Student: The target is the YcgL domain-containing protein EH207_09265, from Pseudomonadota: MFCAIYRSSKRDQTYLYVEKKDDFSRVPEALIKRFGTPHFAMLLPLDGSKKLANADIEKVKQALREEGFYLQVPPPPETLLKTLW

The starting design is an antibody Fv: VH: QVQLVQSGAEVKKPGASVKVSCKASGYSSDNDIMNWMRQAPGQGLEWMGWIKEWISHPKYADKFQGRVTFTLDTSISTAYMELSRLRSDDTAVYYCARSNQYDDALDYWGQGTLVTVSS VL: DVVMTQSPLSLPVTLGQPASISCRSSQSVVTSSGNINLHWYLQKPGQSPQLLIYKASNRASGVPDRFSGSGSGTDFTLKISRVEAEDVGVYYCMQYYRYPITFGQGTKLEIK

Modelled complex:
């Protein structure tokens, strides 16, 4: 009832979740190239006991089941205010 | 502000393919998700699938699996939807619309592309 | 598939009067963590759909405060406190929780 979370070496606030630690067999090759070297961050229990700051555990579980991975990208920046300049 | 501008209307014969483009301008982020929907004349909206832009990773509704392909050309900020083996009940307005991972809402829509399939 | 059922399908309203549109899903669209994956769109005549309400109750940017959304689980409501001429169009609810993503049939709001 756990997944493994990895931090991207190439992009801040970018995390890759996989069903089993060190198993990237269901992750597209193009994703790995853009993600860079995965840096192990943690094991996450999938029972809902731990709340994620920027991810929905049910959507993570659904993606892991259906696709074999979940990619967390940086949240939308507040740059909409900045881009008005 | 994001604007999504789609390619123009198309008339096709049964059995042909159509490729609709959707060009994003203004604020642009490759972290977004491009969704594709269609709306047959006098009918409601039907989701066809999405493509995650950063990794060019598509998901297709089962109904369209095997007939639809989503692609990207990131150099011109353009998404494409190609539908093959067209039949008359594929006549519809096709829309692109943007969402993101955090709210899942379709916050910006293209103007729509009418595809007419007739003999 | 999650079936989204809207009621009524046709909604004639007198200008200045309230309007209410119901959307019912065949399965819950609320996650165990409380996220509500139910959104509302308005398609004005001759236009693309536009986002009105996201996550059941949050107004999109630029949407007047006469629009409000509520509900949880399988039952959701969109309310317009005072209908204006610009509110004419077809209203759709949408769930973005389970694939395929599905829309309600639409509710056509008209001024009578």
């Amino acid at each position: 009832m756990f997944c493994a979370i990895y931090r991207s070496s190439k992009r801040d606030q970018t995390y890759l979740y996989v069903e089993k630690k060190d198993d990237f067999s269901r992750v597209p090759e193009a994703l790995i190239k853009r993600f860079g070297t995965p840096h192990f961050a943690m094991l996450l229990p999938l029972d809902g006991s731990k709340k994620l700051a920027n991810a929905d555990i049910e959507k993570v579980k659904q993606a892991l089941r259906e696709e074999g991975f979940y990619l967390q990208v940086p949240p939308p920046p507040e740059t909409l205010l900045k881009t008005l300049w | 502000q994001v604007q999504l501008v789609q390619s123009g209307a198309e008339v096709k014969k049964p059995g042909a393919s159509v490729k609709v483009s959707c060009k994003a301008s203004g604020y642009s982020s490759d972290n977004d998700i491009m969704n594709w929907m269609r709306q047959a004349p006098g009918q409601g909206l039907e989701w066809m699938g999405w493509i995650k832009e950063w990794i060019s990773h598509p998901k297709y509704a089962d109904k369209f699996q095997g007939r639809v392909t989503f692609t990207l050309d990131t150099s011109i900020s353009t998404a494409y939807m190609e539908l093959s083996r067209l039949r008359s009940d594929d006549t519809a307005v096709y829309y692109c619309a943007r969402s993101n991972q955090y709210d899942d809402a379709l916050d910006y829509w293209g103007q729509g592309t009418l595809v007419t399939v007739s003999s | 598939d999650v079936v989204m059922t809207q009621s009524p399908l046709s909604l004639p309203v007198t200008l200045g009067q309230p309007a209410s549109i119901s959307c019912r899903s065949s399965q819950s669209v609320v996650t165990s963590s409380g996220n509500i994956n139910l959104h509302w769109y308005l398609q004005k005549p001759g236009q693309s759909p536009q986002l009105l309400i996201y996550k059941a109750s949050n107004r999109a940017s630029g949407v007047p405060d006469r629009f409000s959304g509520s509900g949880s689980g399988t039952d959701f409501t969109l309310k317009i406190s005072r209908v204006e001429a610009e509110d004419v169009g077809v209203y759709y609810c949408m769930q973005y929780y389970r694939y395929p993503i599905t829309f309600g049939q639409g509710t056509k709001l008209e001024i009578k």

Numbering runs sequentially along the target, heavy chain (HC) and light chain (LC). How does the design sit?

Tutor: All structures and binding effects here are computed predictions, and experiments might show otherwise. HC Gln101 and Tyr102, in CDR-H3, hydrogen-bond to the target's backbone around Val73. CDR-H2 covers target Leu31, Phe69 and Leu71, while HC Asp30 in CDR-H1 pairs with target Arg11 and Arg34. CDR-L1 meets target Asp56, Glu58 and Lys59. Each step mutates the parent, meaning the best design so far.

Student: LC Asn37, in CDR-L1, hydrogen-bonds to target Lys59. Is predicted binding lost with LC Asn37 to Glu?

Tutor: No, it's predicted to be preserved, and the parent stays. Glu forms a salt bridge with target Lys59, and LC Thr31 gains a hydrogen bond to target Asp56. The cost of stripping water from the new charge may cancel those gains.

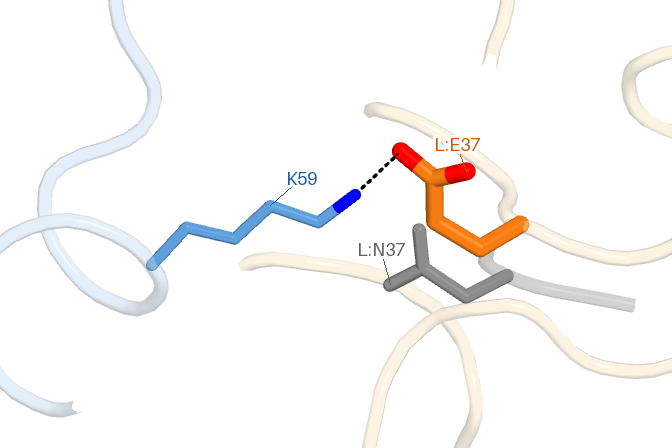
LC Asn37 to Glu, with the old side chain gray, the new one orange and target Lys59 blue. In every panel, a dashed line is a polar contact in that particular model; the text counts only contacts that most of the models share.

Student: HC His57, in CDR-H2, hydrogen-bonds to target Glu67 and rests against Phe69. Does HC His57 to Tyr make a stronger or weaker binder than the parent?

Tutor: A stronger one in the model, so it becomes the parent. Tyr keeps both contacts and also lies against target Pro28 and Glu67. Its larger ring probably covers this patch more fully while still offering a polar group.

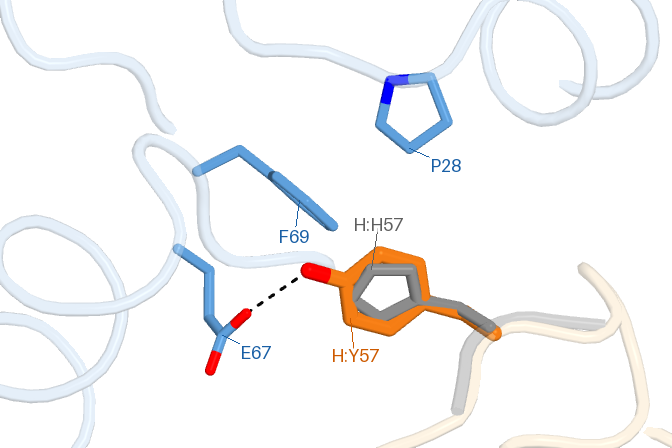
HC His57 to Tyr, beside target Pro28, Glu67 and Phe69.

Student: Nearby, HC Ile55 touches target Leu31 and Leu71. Give me a call on HC Ile55 to Leu: keep, cut or indifferent?

Tutor: Cut; predicted binding worsens. Leu reaches the same two leucines, but HC Tyr57 loses its hydrogen bond to target Glu67. The different branching may nudge the loop out of its preferred fit.

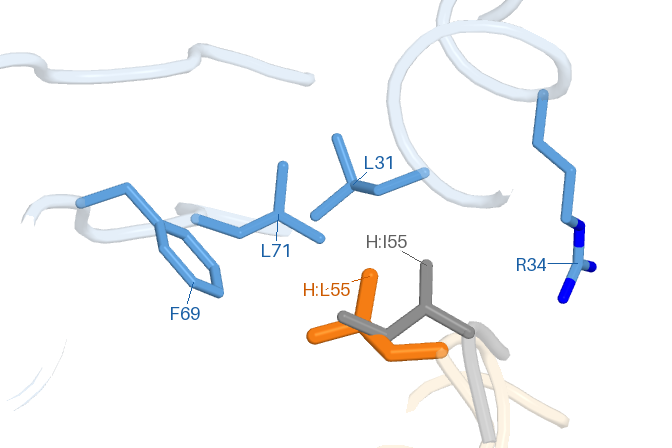
HC Ile55 to Leu, among target Leu31, Arg34, Phe69 and Leu71.

Student: LC Tyr54, in the framework, leans on target Lys82. Is LC Tyr54 to Phe better, worse or the same as the parent?

Tutor: About the same by prediction, so Tyr stays. Phe lacks the hydroxyl and makes no lasting target contact, suggesting that this touch contributes little.

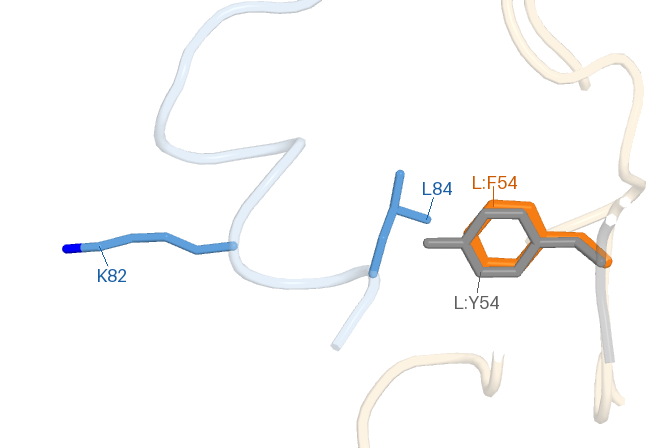
LC Tyr54 to Phe, near target Lys82 and Leu84.

Student: LC Tyr99, in CDR-L3, lies against target Gln62. Is binding worse or better with LC Tyr99 to His?

Tutor: Neither; computed binding is essentially unchanged, and Tyr remains. His makes a backbone hydrogen bond with target Gln62 and another hydrogen bond with Glu66, apparently an even trade for the packing.

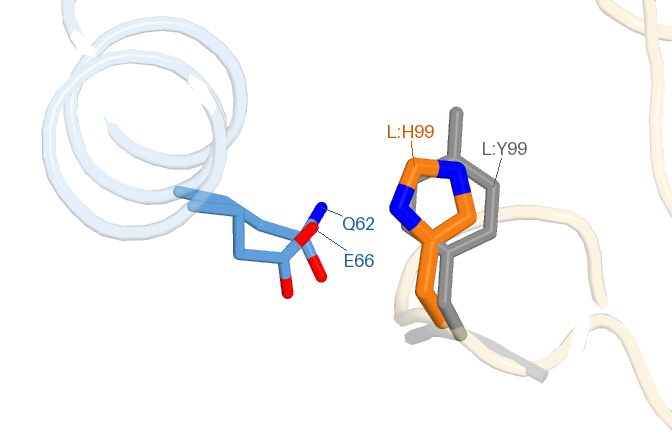
LC Tyr99 to His, with target Gln62 and Glu66.

Student: HC Trp54, in CDR-H2, contacts target Arg11, Thr14, Arg34 and Leu71, with a backbone hydrogen bond to Arg34. Is binding lost with HC Trp54 to Leu?

Tutor: No, a gain is predicted, and this becomes the parent. Leu keeps just the packing against target Arg11 and the backbone bond, and the binder shifts position. The shorter contact list doesn't explain the gain; perhaps a smaller hydrophobic group lets the rest of the interface settle.

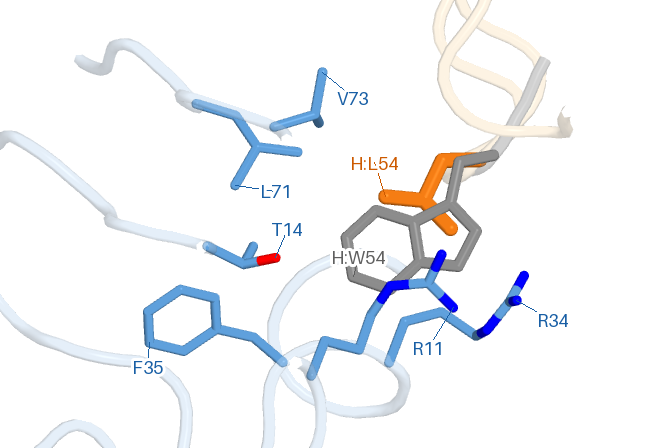
HC Trp54 to Leu, amid target Arg11, Thr14, Arg34 and Leu71.

Student: HC Asp104, in CDR-H3, forms a salt bridge with target Lys59. Which describes HC Asp104 to Glu: stronger than the parent, or weaker?

Tutor: Stronger, as modelled, and it is carried forward. The bridge persists, while target Lys59 trades its hydrogen bond with LC Asn37 for a backbone one with LC Tyr96. A close approach of like charges, LC Arg98 and target Arg65, also disappears. Glu's extra reach may allow a more comfortable arrangement.

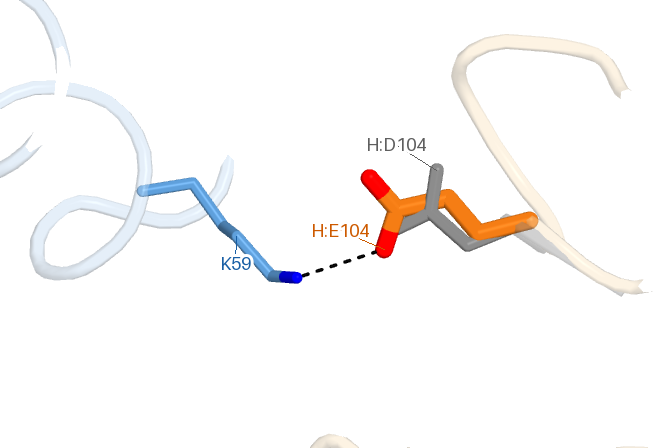
HC Asp104 to Glu, beside target Lys59.

Student: HC Leu54 now touches target Arg11 and has the backbone bond to Arg34. What's the call on HC Leu54 to Gln: keep, cut or indifferent?

Tutor: Cut; predicted binding falls sharply. Gln rests against target Arg34 without the backbone bond. LC Tyr97 gains a backbone bond with target Lys59, but HC Asn31 loses its bond to target Arg11, HC Ile55 leaves target Leu71, and LC Thr31 leaves target Glu58. Taken with Trp, this suggests the position suits a moderately sized nonpolar side chain.

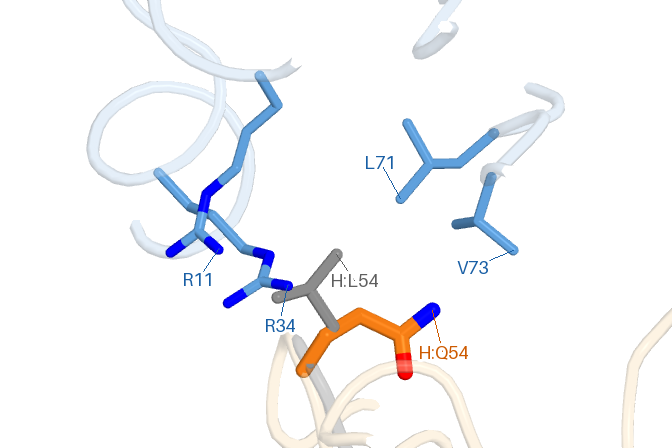
HC Leu54 to Gln, with target Arg11, Arg34, Leu71 and Val73.

Student: HC Asn31, in CDR-H1, hydrogen-bonds to target Arg11 and touches Val73. Is HC Asn31 to Phe better, worse or the same?

Tutor: Far worse in the prediction, so Asn stays. Phe sits against target Val73 and Pro74 but cannot supply the hydrogen bond. Elsewhere, HC Tyr108 meets target Leu84, and LC Arg98 again nears target Arg65. Replacing an arginine's polar partner with a bulky ring is the likely cost.

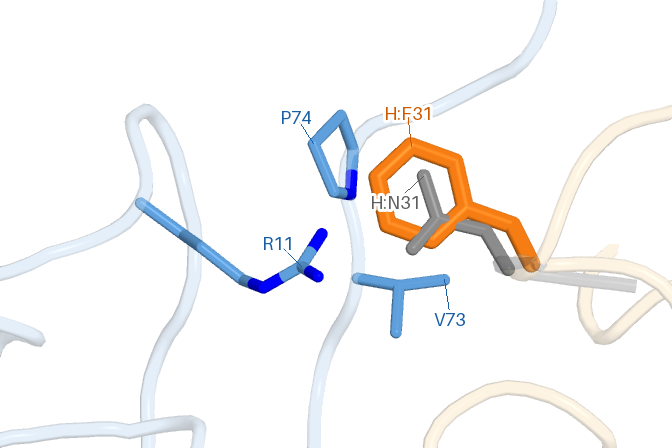
HC Asn31 to Phe, near target Arg11, Val73 and Pro74.

Student: HC Asn100, in CDR-H3, rests on target Pro76. Is binding worse or better with HC Asn100 to Gly?

Tutor: Much worse, as computed, and the mutation is dropped. Gly holds no stable contact with the target. Its flexibility may also loosen the loop that presents HC Gln101 and Tyr102.

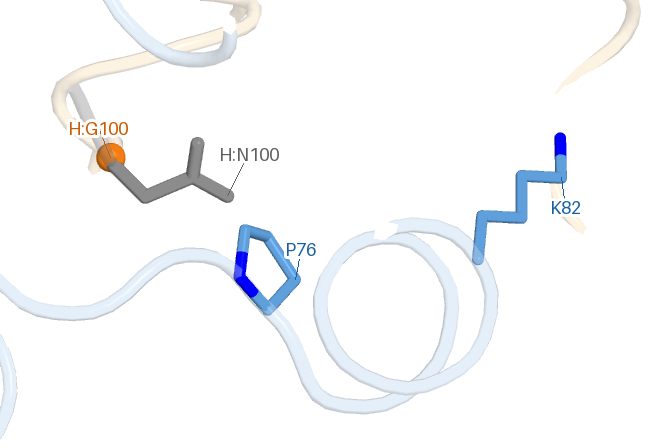
HC Asn100 to Gly, with target Pro76 and Lys82.

Student: HC Ser28, in CDR-H1, has no consistent target contact. Is binding lost with HC Ser28 to Thr?

Tutor: No, it's expected to hold, and the parent stands. Thr doesn't engage the target either, so its added methyl probably has nothing to act on.

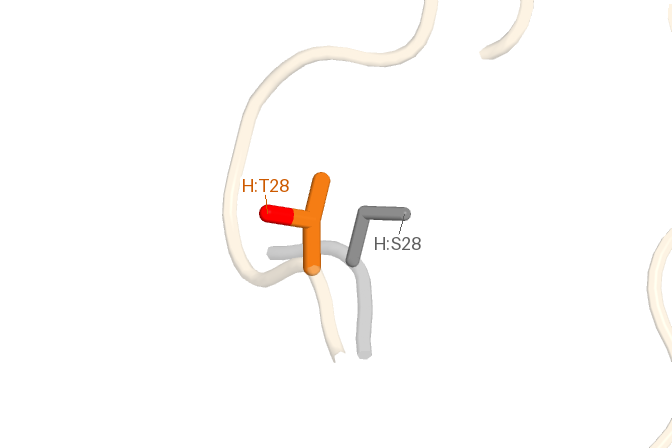
HC Ser28 to Thr, with no target residue close enough to draw.

Student: HC Asp107, in CDR-H3, makes a salt bridge with target Lys82. Does HC Asp107 to His give a stronger binder or a weaker one?

Tutor: Neither; it's predicted to bind about equally, so Asp stays. His loses the contact, while LC Asn37 regains its hydrogen bond to target Lys59. That may compensate, or the bridge may be worth little.

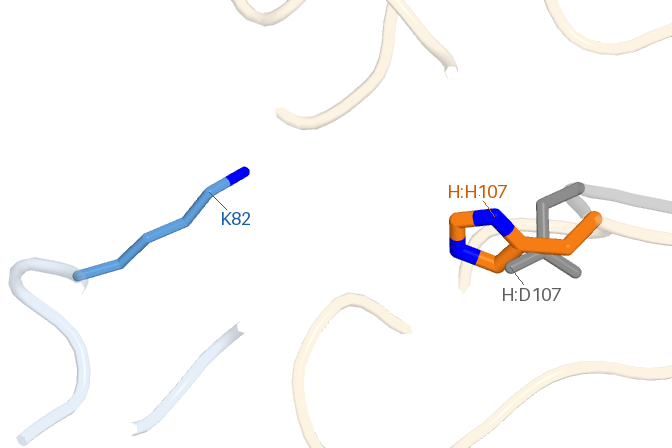
HC Asp107 to His, near target Lys82.

Student: LC Arg98, in CDR-L3, only grazes target Gln62. Keep, cut or indifferent on LC Arg98 to Ser?

Tutor: Indifferent; modelled binding is flat, and Arg remains. Ser brushes the same residue just as lightly, so length and charge seem unimportant here.

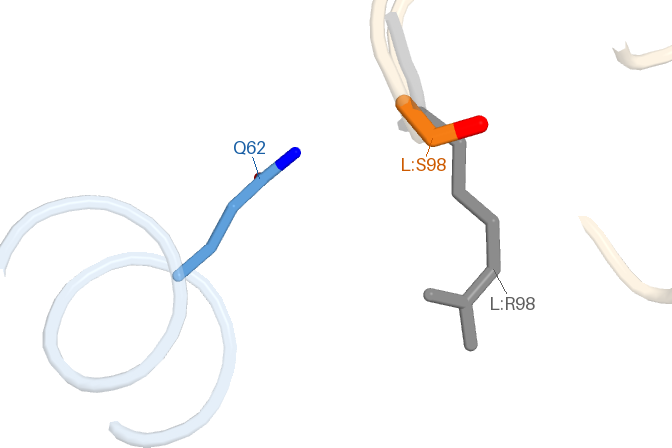
LC Arg98 to Ser, beside target Gln62.

Student: HC Lys59, in CDR-H2, forms a salt bridge with target Glu66. Is HC Lys59 to Leu better, worse or the same as the parent?

Tutor: Worse by prediction, so Lys stays. Leu is shorter and uncharged, and finds no steady partner. HC Lys52 picks up a salt bridge with target Glu67, but that apparently cannot replace the lost pair.

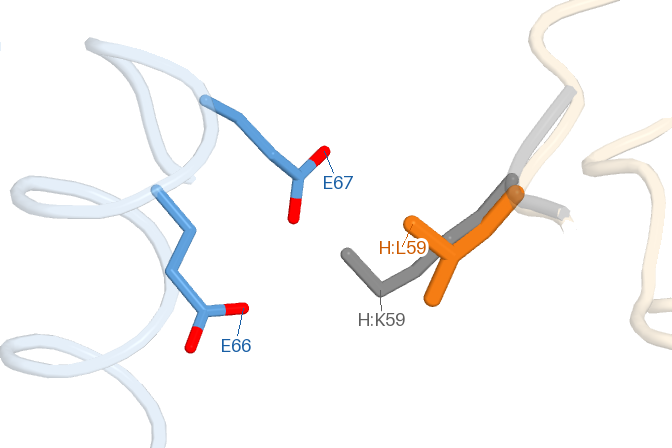
HC Lys59 to Leu, with target Glu66 and Glu67.

Student: HC Tyr102, in CDR-H3, lies against target Asn54 and Val73 through Pro76, hydrogen-bonding to the Val73 backbone. Is binding worse or better with HC Tyr102 to Arg?

Tutor: Neither; the prediction hardly moves, and Tyr stays. The binder repositions, with Arg along target Pro75, Pro76 and Thr79 and bonded to the Glu78 backbone. HC Asn31 now reaches target Pro74, and HC Asp103 and Asp107 touch target Leu81. The new contacts seem to balance those lost.

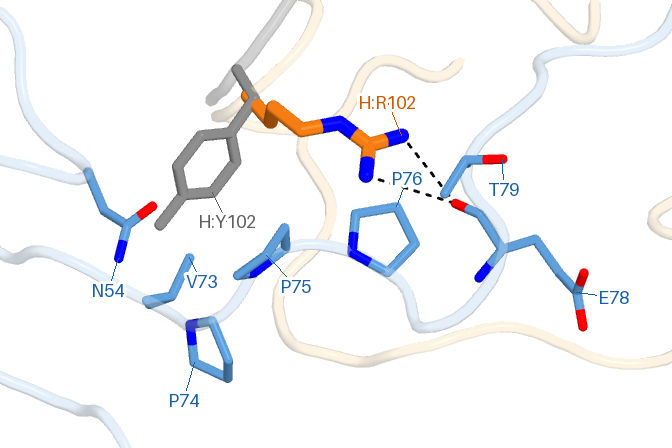
HC Tyr102 to Arg, along target Asn54, Val73 through Pro76, Glu78 and Thr79.

Student: Which design is best overall?

Tutor: The one combining HC His57 to Tyr, HC Trp54 to Leu and HC Asp104 to Glu: VH: QVQLVQSGAEVKKPGASVKVSCKASGYSSDNDIMNWMRQAPGQGLEWMGWIKELISYPKYADKFQGRVTFTLDTSISTAYMELSRLRSDDTAVYYCARSNQYDEALDYWGQGTLVTVSS VL: DVVMTQSPLSLPVTLGQPASISCRSSQSVVTSSGNINLHWYLQKPGQSPQLLIYKASNRASGVPDRFSGSGSGTDFTLKISRVEAEDVGVYYCMQYYRYPITFGQGTKLEIK

It is predicted to bind far better than the start, with a confidently modelled interface.

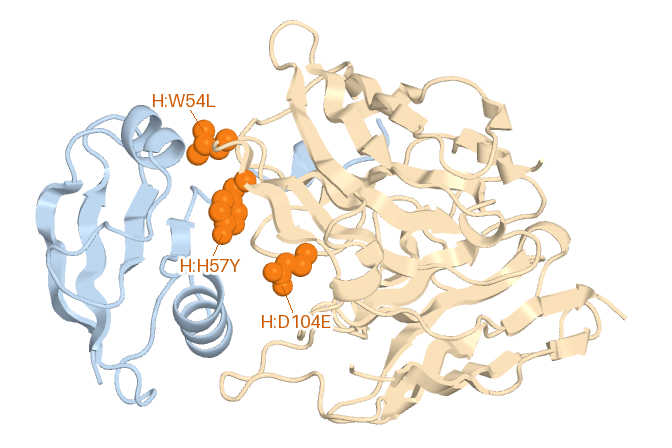
The whole final complex, with the target pale blue, the binder pale orange and side chains that differ from the start as orange spheres.

Student: So what does this target want from a binder?

Tutor: The predictions favor well-fitted nonpolar groups in CDR-H2: HC Leu54 against target Arg11, HC Ile55 on target Leu31, Phe69 and Leu71, and the ring of HC Tyr57 across target Pro28 and Phe69. Around them, they favor complementary charges, with HC Lys59 facing target Glu66 and the longer acid, HC Glu104, facing target Lys59. They also favor small polar side chains, HC Asn31 by target Arg11 and HC Asn100 by target Pro76.

HC Asp30, HC Gln101 and the hydroxyls of LC Thr31, Ser32 and Ser33 add polar contacts, though no step tests them. HC position 102 accepts Tyr or Arg along the target's prolines, and the LC mutations tried change little.

The predictions argue against Gln or bulky Trp at HC 54, Leu at HC 55 or 59, Phe at HC 31 and Gly at HC 100. They also warn against judging a mutation by added contacts alone, since fit appears to matter more.